Designing a minibinder against pyocin activator protein PrtN

The target is pyocin activator protein PrtN: MNTMFLLMAQYGATAIVPLDRLCQDYFSHLTPEKFQRKVLSGEIDLPIVRMEGSQKTARGVHVRDLAAYLDARHRKAVVEQDKLMGRIKTS

The starting minibinder is: SKIVKRIRKLAEKKLDKLIEKAKKAGLYKHIKIEDGDYIYHIRYYIAPGSGEEIIQVYVESKKDDLGVLMEYNVKTKKLLDLQAFDISEDD

Folding the sequences together gives this model.
């Protein structure tokens, strides 16, 4: 199953997901403010962008970047599980 | 607040140098710069809808328990966003 395809089904024709909705769906333990700070400091590797230079434009995350983030977290989890099960060598 | 204005002025004095460093690193690349009591987190990106070049400048001051986010249009130097965060409880 392609993560990008699932996210398109979830968010429809929306390319940029607003921070409040993103946190509700994927970072429910964080307020949008706390999520934003973690991204700004580099703790969460998920770019936040504004659509344009207007002061009124909302900040958000591109669904393609969210897909990449979720896939990276999945790959990391699989590697850790393989190490625990002795399927690959630990470095 | 006077602390927010001070931090903004410090960032704006350095803005040309910060833009140069962020552009050299590439799109969305996180650069962390420590300068005395301040930690600068900077990123350069292009707004997807307008094509505007944007520099994100996030400055943390532990001494003031404050984080200040500033975003600027790279070509005009116009301030696009200014947010302040209380960081006294960061762990």

Nothing here is measured: the structures and the outcomes alike are computed predictions.

1. R43V+E52F is made on the starting design, the first template (the best design so far). Binder Arg43 hydrogen-bonds to the backbone of target Val39 and Leu40, and binder Glu52 to that of target Gly53. Predicted binding deteriorates versus the template. Neither new side chain can form such bonds or keeps a steady contact, and the backbone bond from binder Gly49 to target Met51 also goes. Either replacement could be responsible.

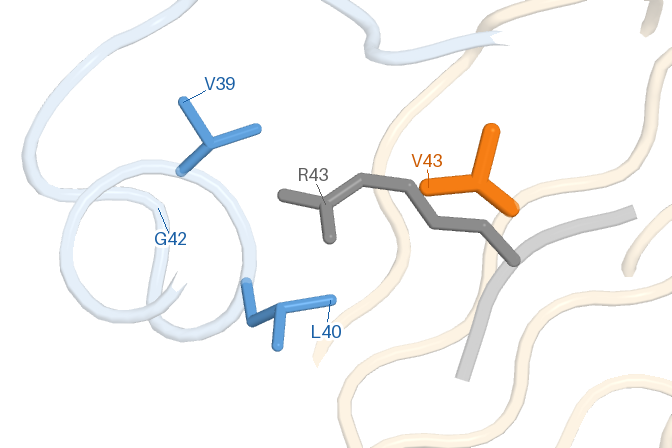
R43V is shown near target Val39, Leu40 and Gly42, with the old side chain gray, the new one orange and target residues blue. The close-ups each come from a single predicted structure, whose polar contacts are dashed; only those that persist from model to model count as bonds in the text.

2. R43M+Q56E changes two binder residues that meet target Leu40: Arg43 bonds to its backbone, and Gln56, on strand 3, rests against it. The predicted change in binding is a decrease. The variant cannot be placed reliably on the target, so there are no new contacts to interpret, though methionine lacks arginine's hydrogen-bond donors.

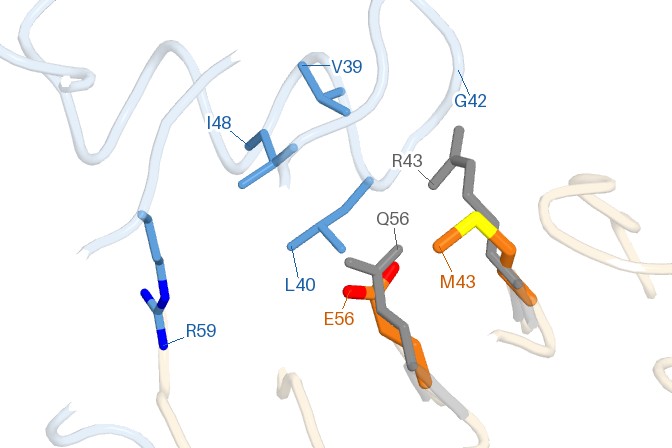
R43M and Q56E are shown with target Val39, Leu40, Gly42, Ile48 and Arg59.

3. A47F enlarges a strand 2 alanine that only grazes target Arg50, Met51 and Glu52. It is predicted to make for an essentially unchanged binder, and the template stays. The ring lies against target Arg50 and Gly53, but binder Gly49 loses its bond to target Met51, and binder Asp81 its salt bridge to target Arg50. Gains and losses may cancel.

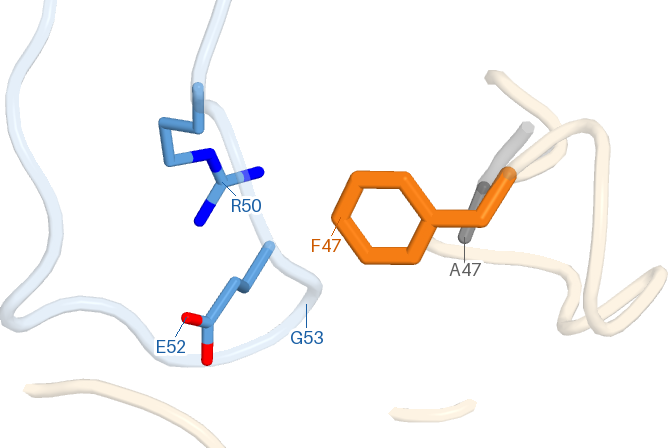
A47F is shown with target Arg50, Glu52 and Gly53, the old binder laid onto the new pose.

4. D81Y+D86K replaces two strand 5 aspartates: Asp81 forms salt bridges with target Arg50 and Arg59, while Asp86 brushes target Arg37. The variant is expected to grip about as firmly as the template and is not kept. Tyr81 packs against target Arg50 and Gln55, and Lys86 finds no lasting partner. New contacts, including a salt bridge from binder Glu60 to target Arg37, may offset the lost charge pairs.

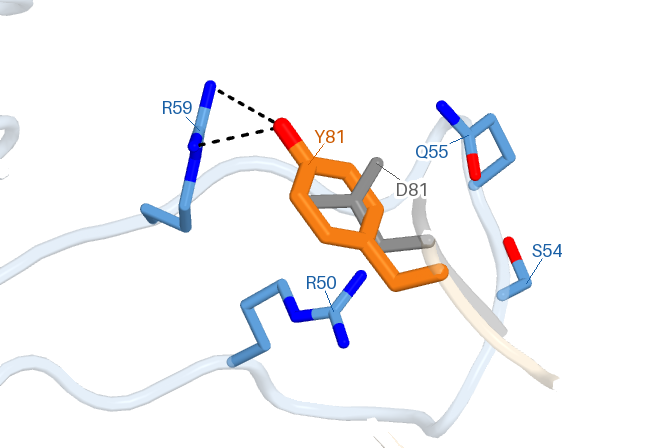
D81Y is shown with target Arg50, Ser54, Gln55 and Arg59.

5. Q56N+F85W alters two residues facing a target helix, where binder Gln56 touches Leu40 and binder Phe85 touches Glu33 and Arg37. The pair improves predicted binding and becomes the template. Trp85 spans target Glu33, Gln36, Arg37 and Leu40, while the shorter Asn56 hardly reaches the target. Broader coverage by the indole ring is a plausible reason, but neither replacement is tested alone.

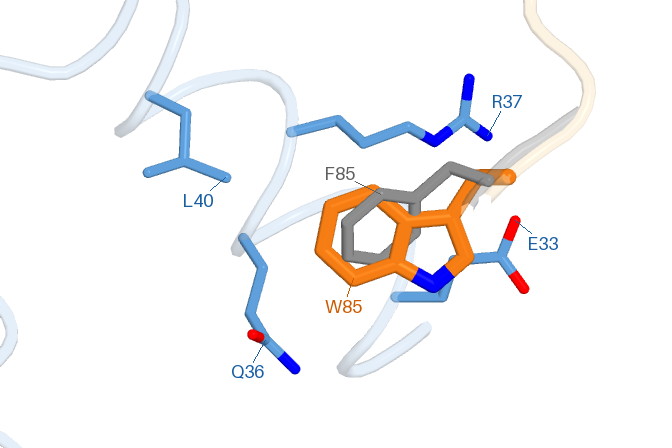
F85W is shown with target Glu33, Gln36, Arg37 and Leu40.

6. I54Y replaces a strand 3 isoleucine that leans on target Arg50. Modelled binding falls below that of the template. Tyr54 still touches that arginine, but binder Tyr45, Ala47 and Gly49 lose contacts with target Arg50, Glu52 and Met51, respectively. The bulkier ring probably disturbs the fit along this target loop.

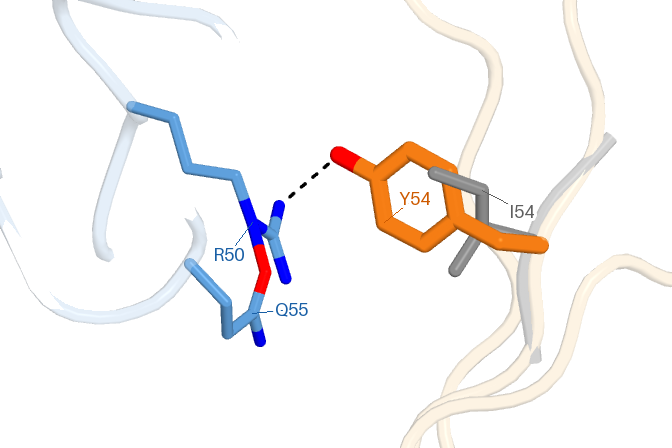
I54Y is shown with target Arg50 and Gln55, the old binder laid onto the new pose.

7. H30W changes a loop histidine in glancing contact with target Leu40, Ser41 and Gly42. Against the target, it makes for a worse predicted binder. Trp30 settles against target Leu40, but binder Tyr28 and His41 lose packing contacts, and binder Arg43 trades its bond to target Val39 for one to Ile48. The large ring seems to gain its contact at its neighbours' expense.

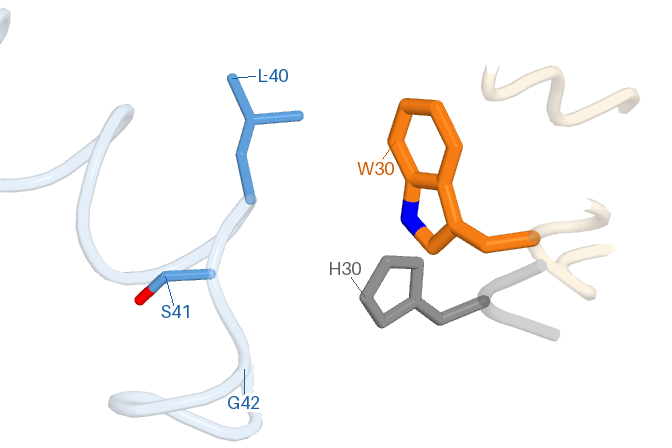
H30W is shown with target Leu40, Ser41 and Gly42.

8. H41K+A47S acts on strand 2, where His41 touches target Ser41 and Ala47 touches target Glu52. The variant is predicted to grip far less firmly than the template. No dependable bound arrangement emerges, so contacts cannot explain the drop or assign it to either replacement.

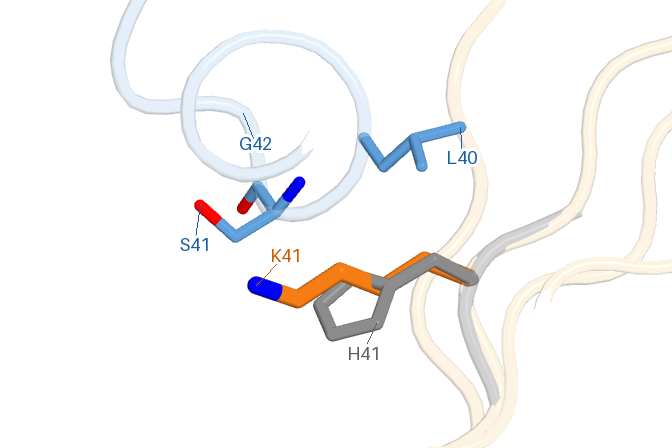
H41K is shown with target Leu40, Ser41 and Gly42, the variant laid onto the earlier design's pose.

9. D81E lengthens by one methylene the binder acid that pairs with target Arg50 and Arg59. It improves computed binding and is carried forward. Glu81 keeps the salt bridge to Arg50 and lies against Arg59, while binder Asn73 and Leu80 gain hydrogen bonds to target Gly53 and Arg50, respectively. The extra reach may preserve the charge pair while letting nearby residues fit better.

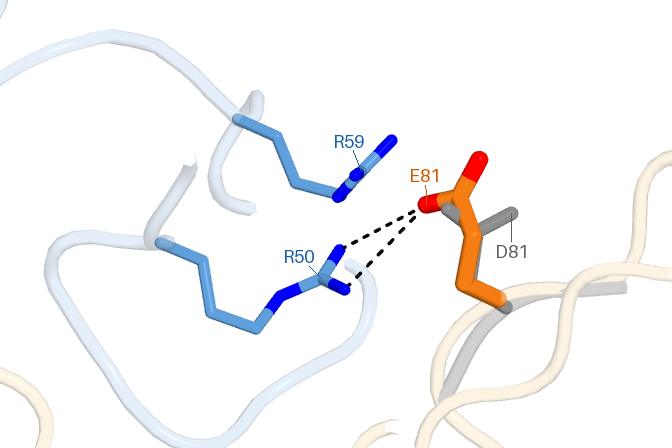
D81E is shown with target Arg50 and Arg59.

10. G49E+I54Q replaces the loop glycine that bonds backbone to backbone with target Met51, and the isoleucine beside target Arg50. Predicted binding deteriorates relative to the template. The binder shifts: Glu49 bonds to the backbone of target Gly53, Gln54 has no stable contact, and binder Tyr28 leaves target Pro47 and Ile48. Losing glycine's flexibility, isoleucine's nonpolar packing or both could account for this.

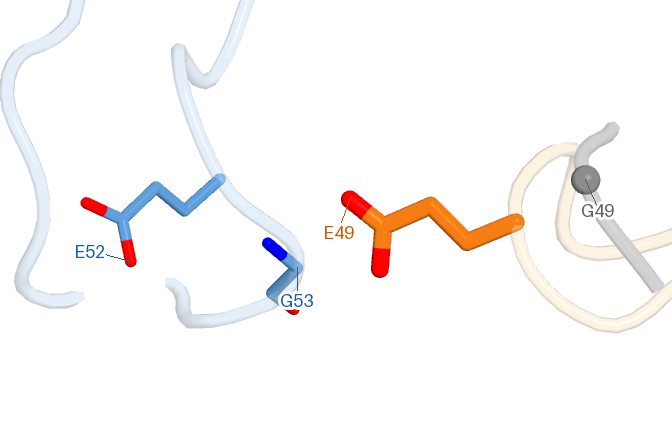
G49E is shown with target Glu52 and Gly53, the old binder laid onto the new pose.

11. R43F+Y58N changes two binder residues packed against target Leu40, with Arg43 also bonding to the backbone there and at Val39. The computed change in binding is a large decrease. The variant's position on the target is too uncertain to read. Plausibly, it suffers because phenylalanine cannot supply those bonds and asparagine offers less packing surface than tyrosine.

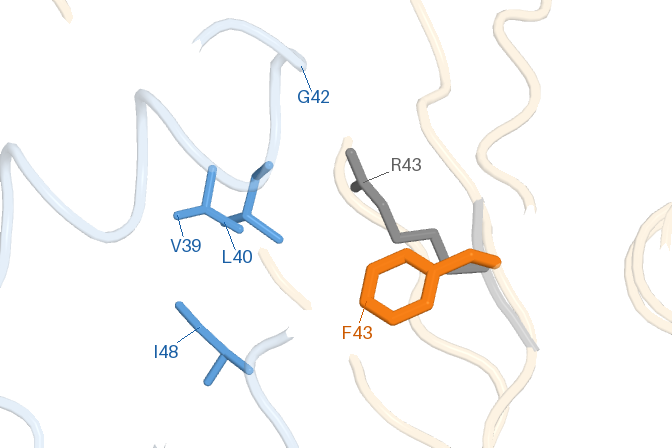
R43F is shown with target Val39, Leu40, Gly42 and Ile48, the variant laid onto the earlier design's pose.

12. E60Q+N73L replaces Glu60 on strand 3, which skims target Ser41, and Asn73 on strand 4, which bonds to the backbone of target Gly53. The pair makes for a better predicted binder and becomes the template. Gln60 stays marginal, Leu73 packs against Gly53, and binder Asp90 adds packing with target Arg37. Leucine may suit the exposed backbone of a glycine, but removing the charge at position 60 could also matter.

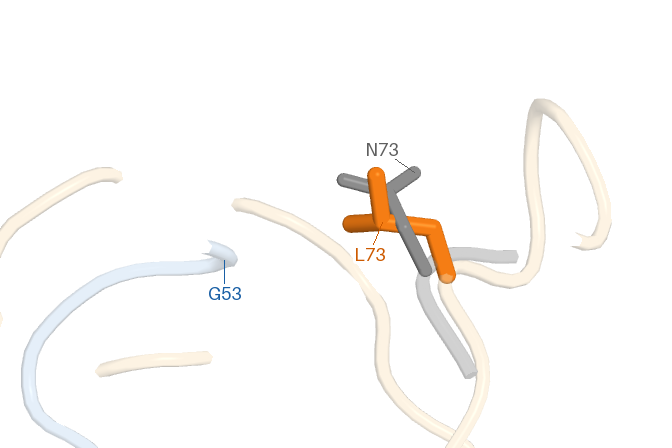
N73L is shown with target Gly53.

13. R43V+D86S removes the arginine bonded to target Val39 and Leu40, and an aspartate that scarcely reaches target Arg37. The expected grip is far less firm than the template's. Neither new residue holds a contact, and binder Trp85 slips from target Glu33 and Gln36. The lost arginine is the likelier cause, since every variant lacking it fares worse, although it is never replaced alone.

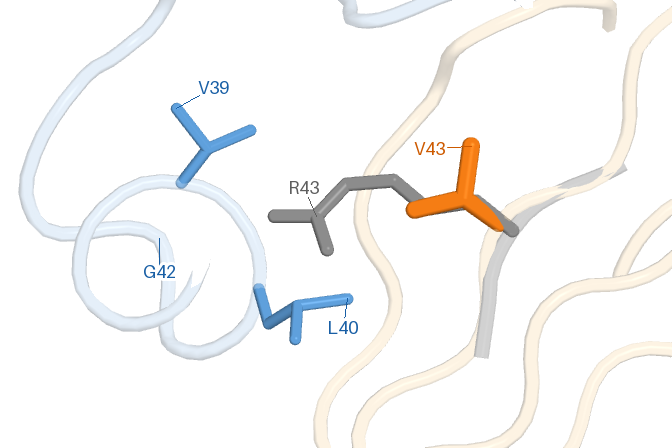
R43V is shown with target Val39, Leu40 and Gly42.

14. Y45E+E52D changes binder Tyr45, which lies against target Val49 and bonds to the Arg50 backbone, and binder Glu52, which touches and bonds to target Gly53. The pair greatly weakens predicted binding. Glu45 makes no steady contact, and Asp52 touches Gly53 without the hydrogen bond. An acid is probably a poor partner for the nonpolar valine, and aspartate may be too short to keep the bond.

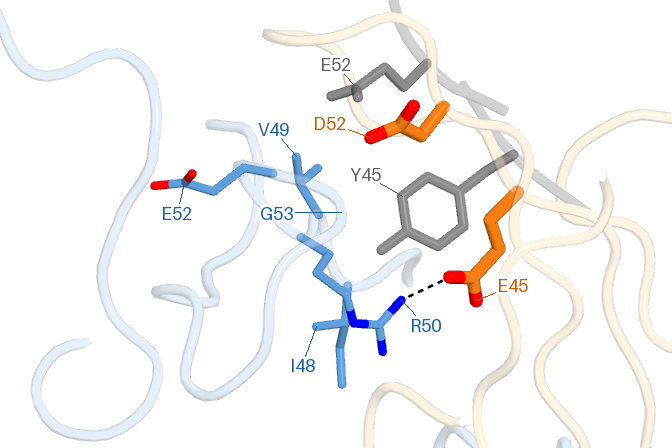
Y45E and E52D are shown with target Ile48, Val49, Arg50, Glu52 and Gly53.

15. S61M+E81D replaces a strand 3 serine with no regular target contact and shortens the glutamate beside target Arg50 and Arg59. Modelled binding declines versus the template. Met61 also finds no partner. Asp81 forms salt bridges with both arginines, yet binder Leu80 loses its hydrogen bond and packing with target Arg50. This mirrors variant 9, suggesting that the acid's reach matters more than an extra salt bridge.

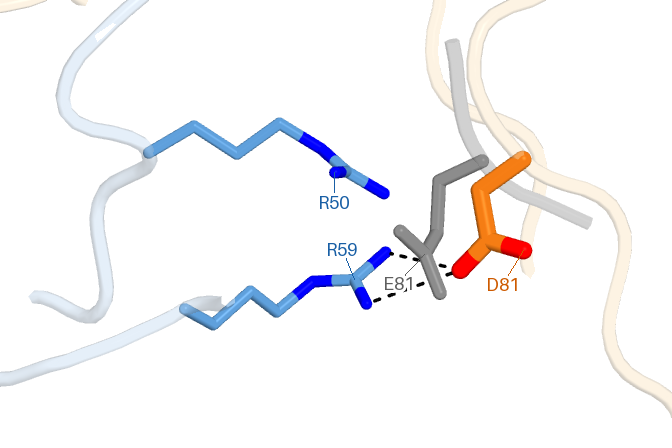
E81D is shown with target Arg50 and Arg59.

16. Y58Q replaces the strand 3 tyrosine resting on target Leu40. The predicted change in binding is a large decrease. Gln58 bonds to the backbone of target Arg37 instead, and binder Arg43 loses both its bond and its packing with Leu40. The aromatic ring likely helps seat that leucine, a role the new hydrogen bond does not fill.

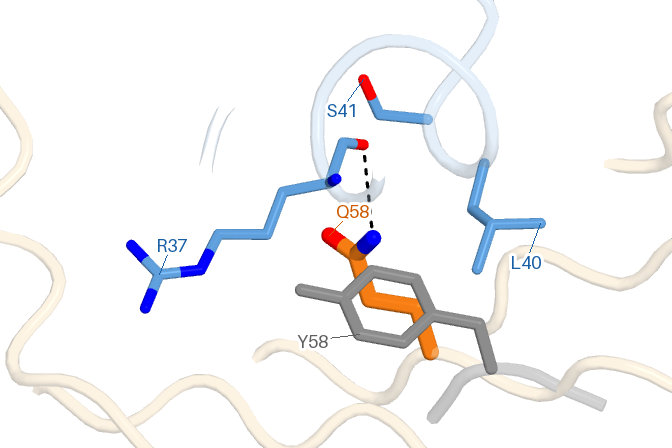
Y58Q is shown with target Arg37, Leu40 and Ser41.

The best design overall is variant 12, carrying Q56N+E60Q+N73L+D81E+F85W. It is predicted to bind far better than the starting design, with a confidently modelled interface.

Its sequence is: SKIVKRIRKLAEKKLDKLIEKAKKAGLYKHIKIEDGDYIYHIRYYIAPGSGEEIINVYVQSKKDDLGVLMEYLVKTKKLLELQAWDISEDD

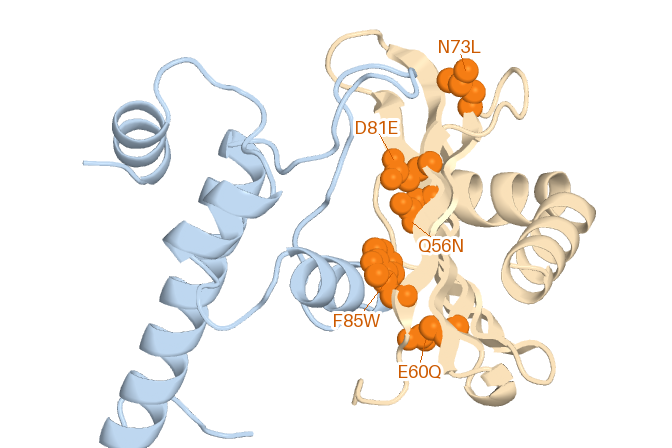
The final complex is shown with the target pale blue, the binder pale orange and the side chains that differ from the start as orange spheres.

The predictions favor a binder that holds both the target helix around Leu40 and the target loop around Arg50. At the helix, they favor surrounding Leu40 with binder His41, Arg43, Tyr58, Leu69 and Trp85. Position 43 appears to need arginine's hydrogen bonds to the backbone, and position 58 a ring for packing. A broad aromatic at 85 does well alongside asparagine at 56.

Along the target loop, they favor binder Tyr45 against target Val49, glycine at binder position 49 for the backbone bond to target Met51, and binder Glu52 reaching target Gly53. Aliphatic side chains suit binder positions 54, 73 and 80, though Leu73 is tested only with Gln60. Target Arg50 and Arg59 are met by acids at binder positions 71 and 81, with glutamate preferred over aspartate at 81.

The predictions disfavor bulkier rings at binder positions 30 and 54, and variants that give up His41, Arg43, Tyr45, Gly49 or Tyr58, although most of that evidence comes from paired replacements. They also discourage gaining a new contact at the cost of established ones nearby.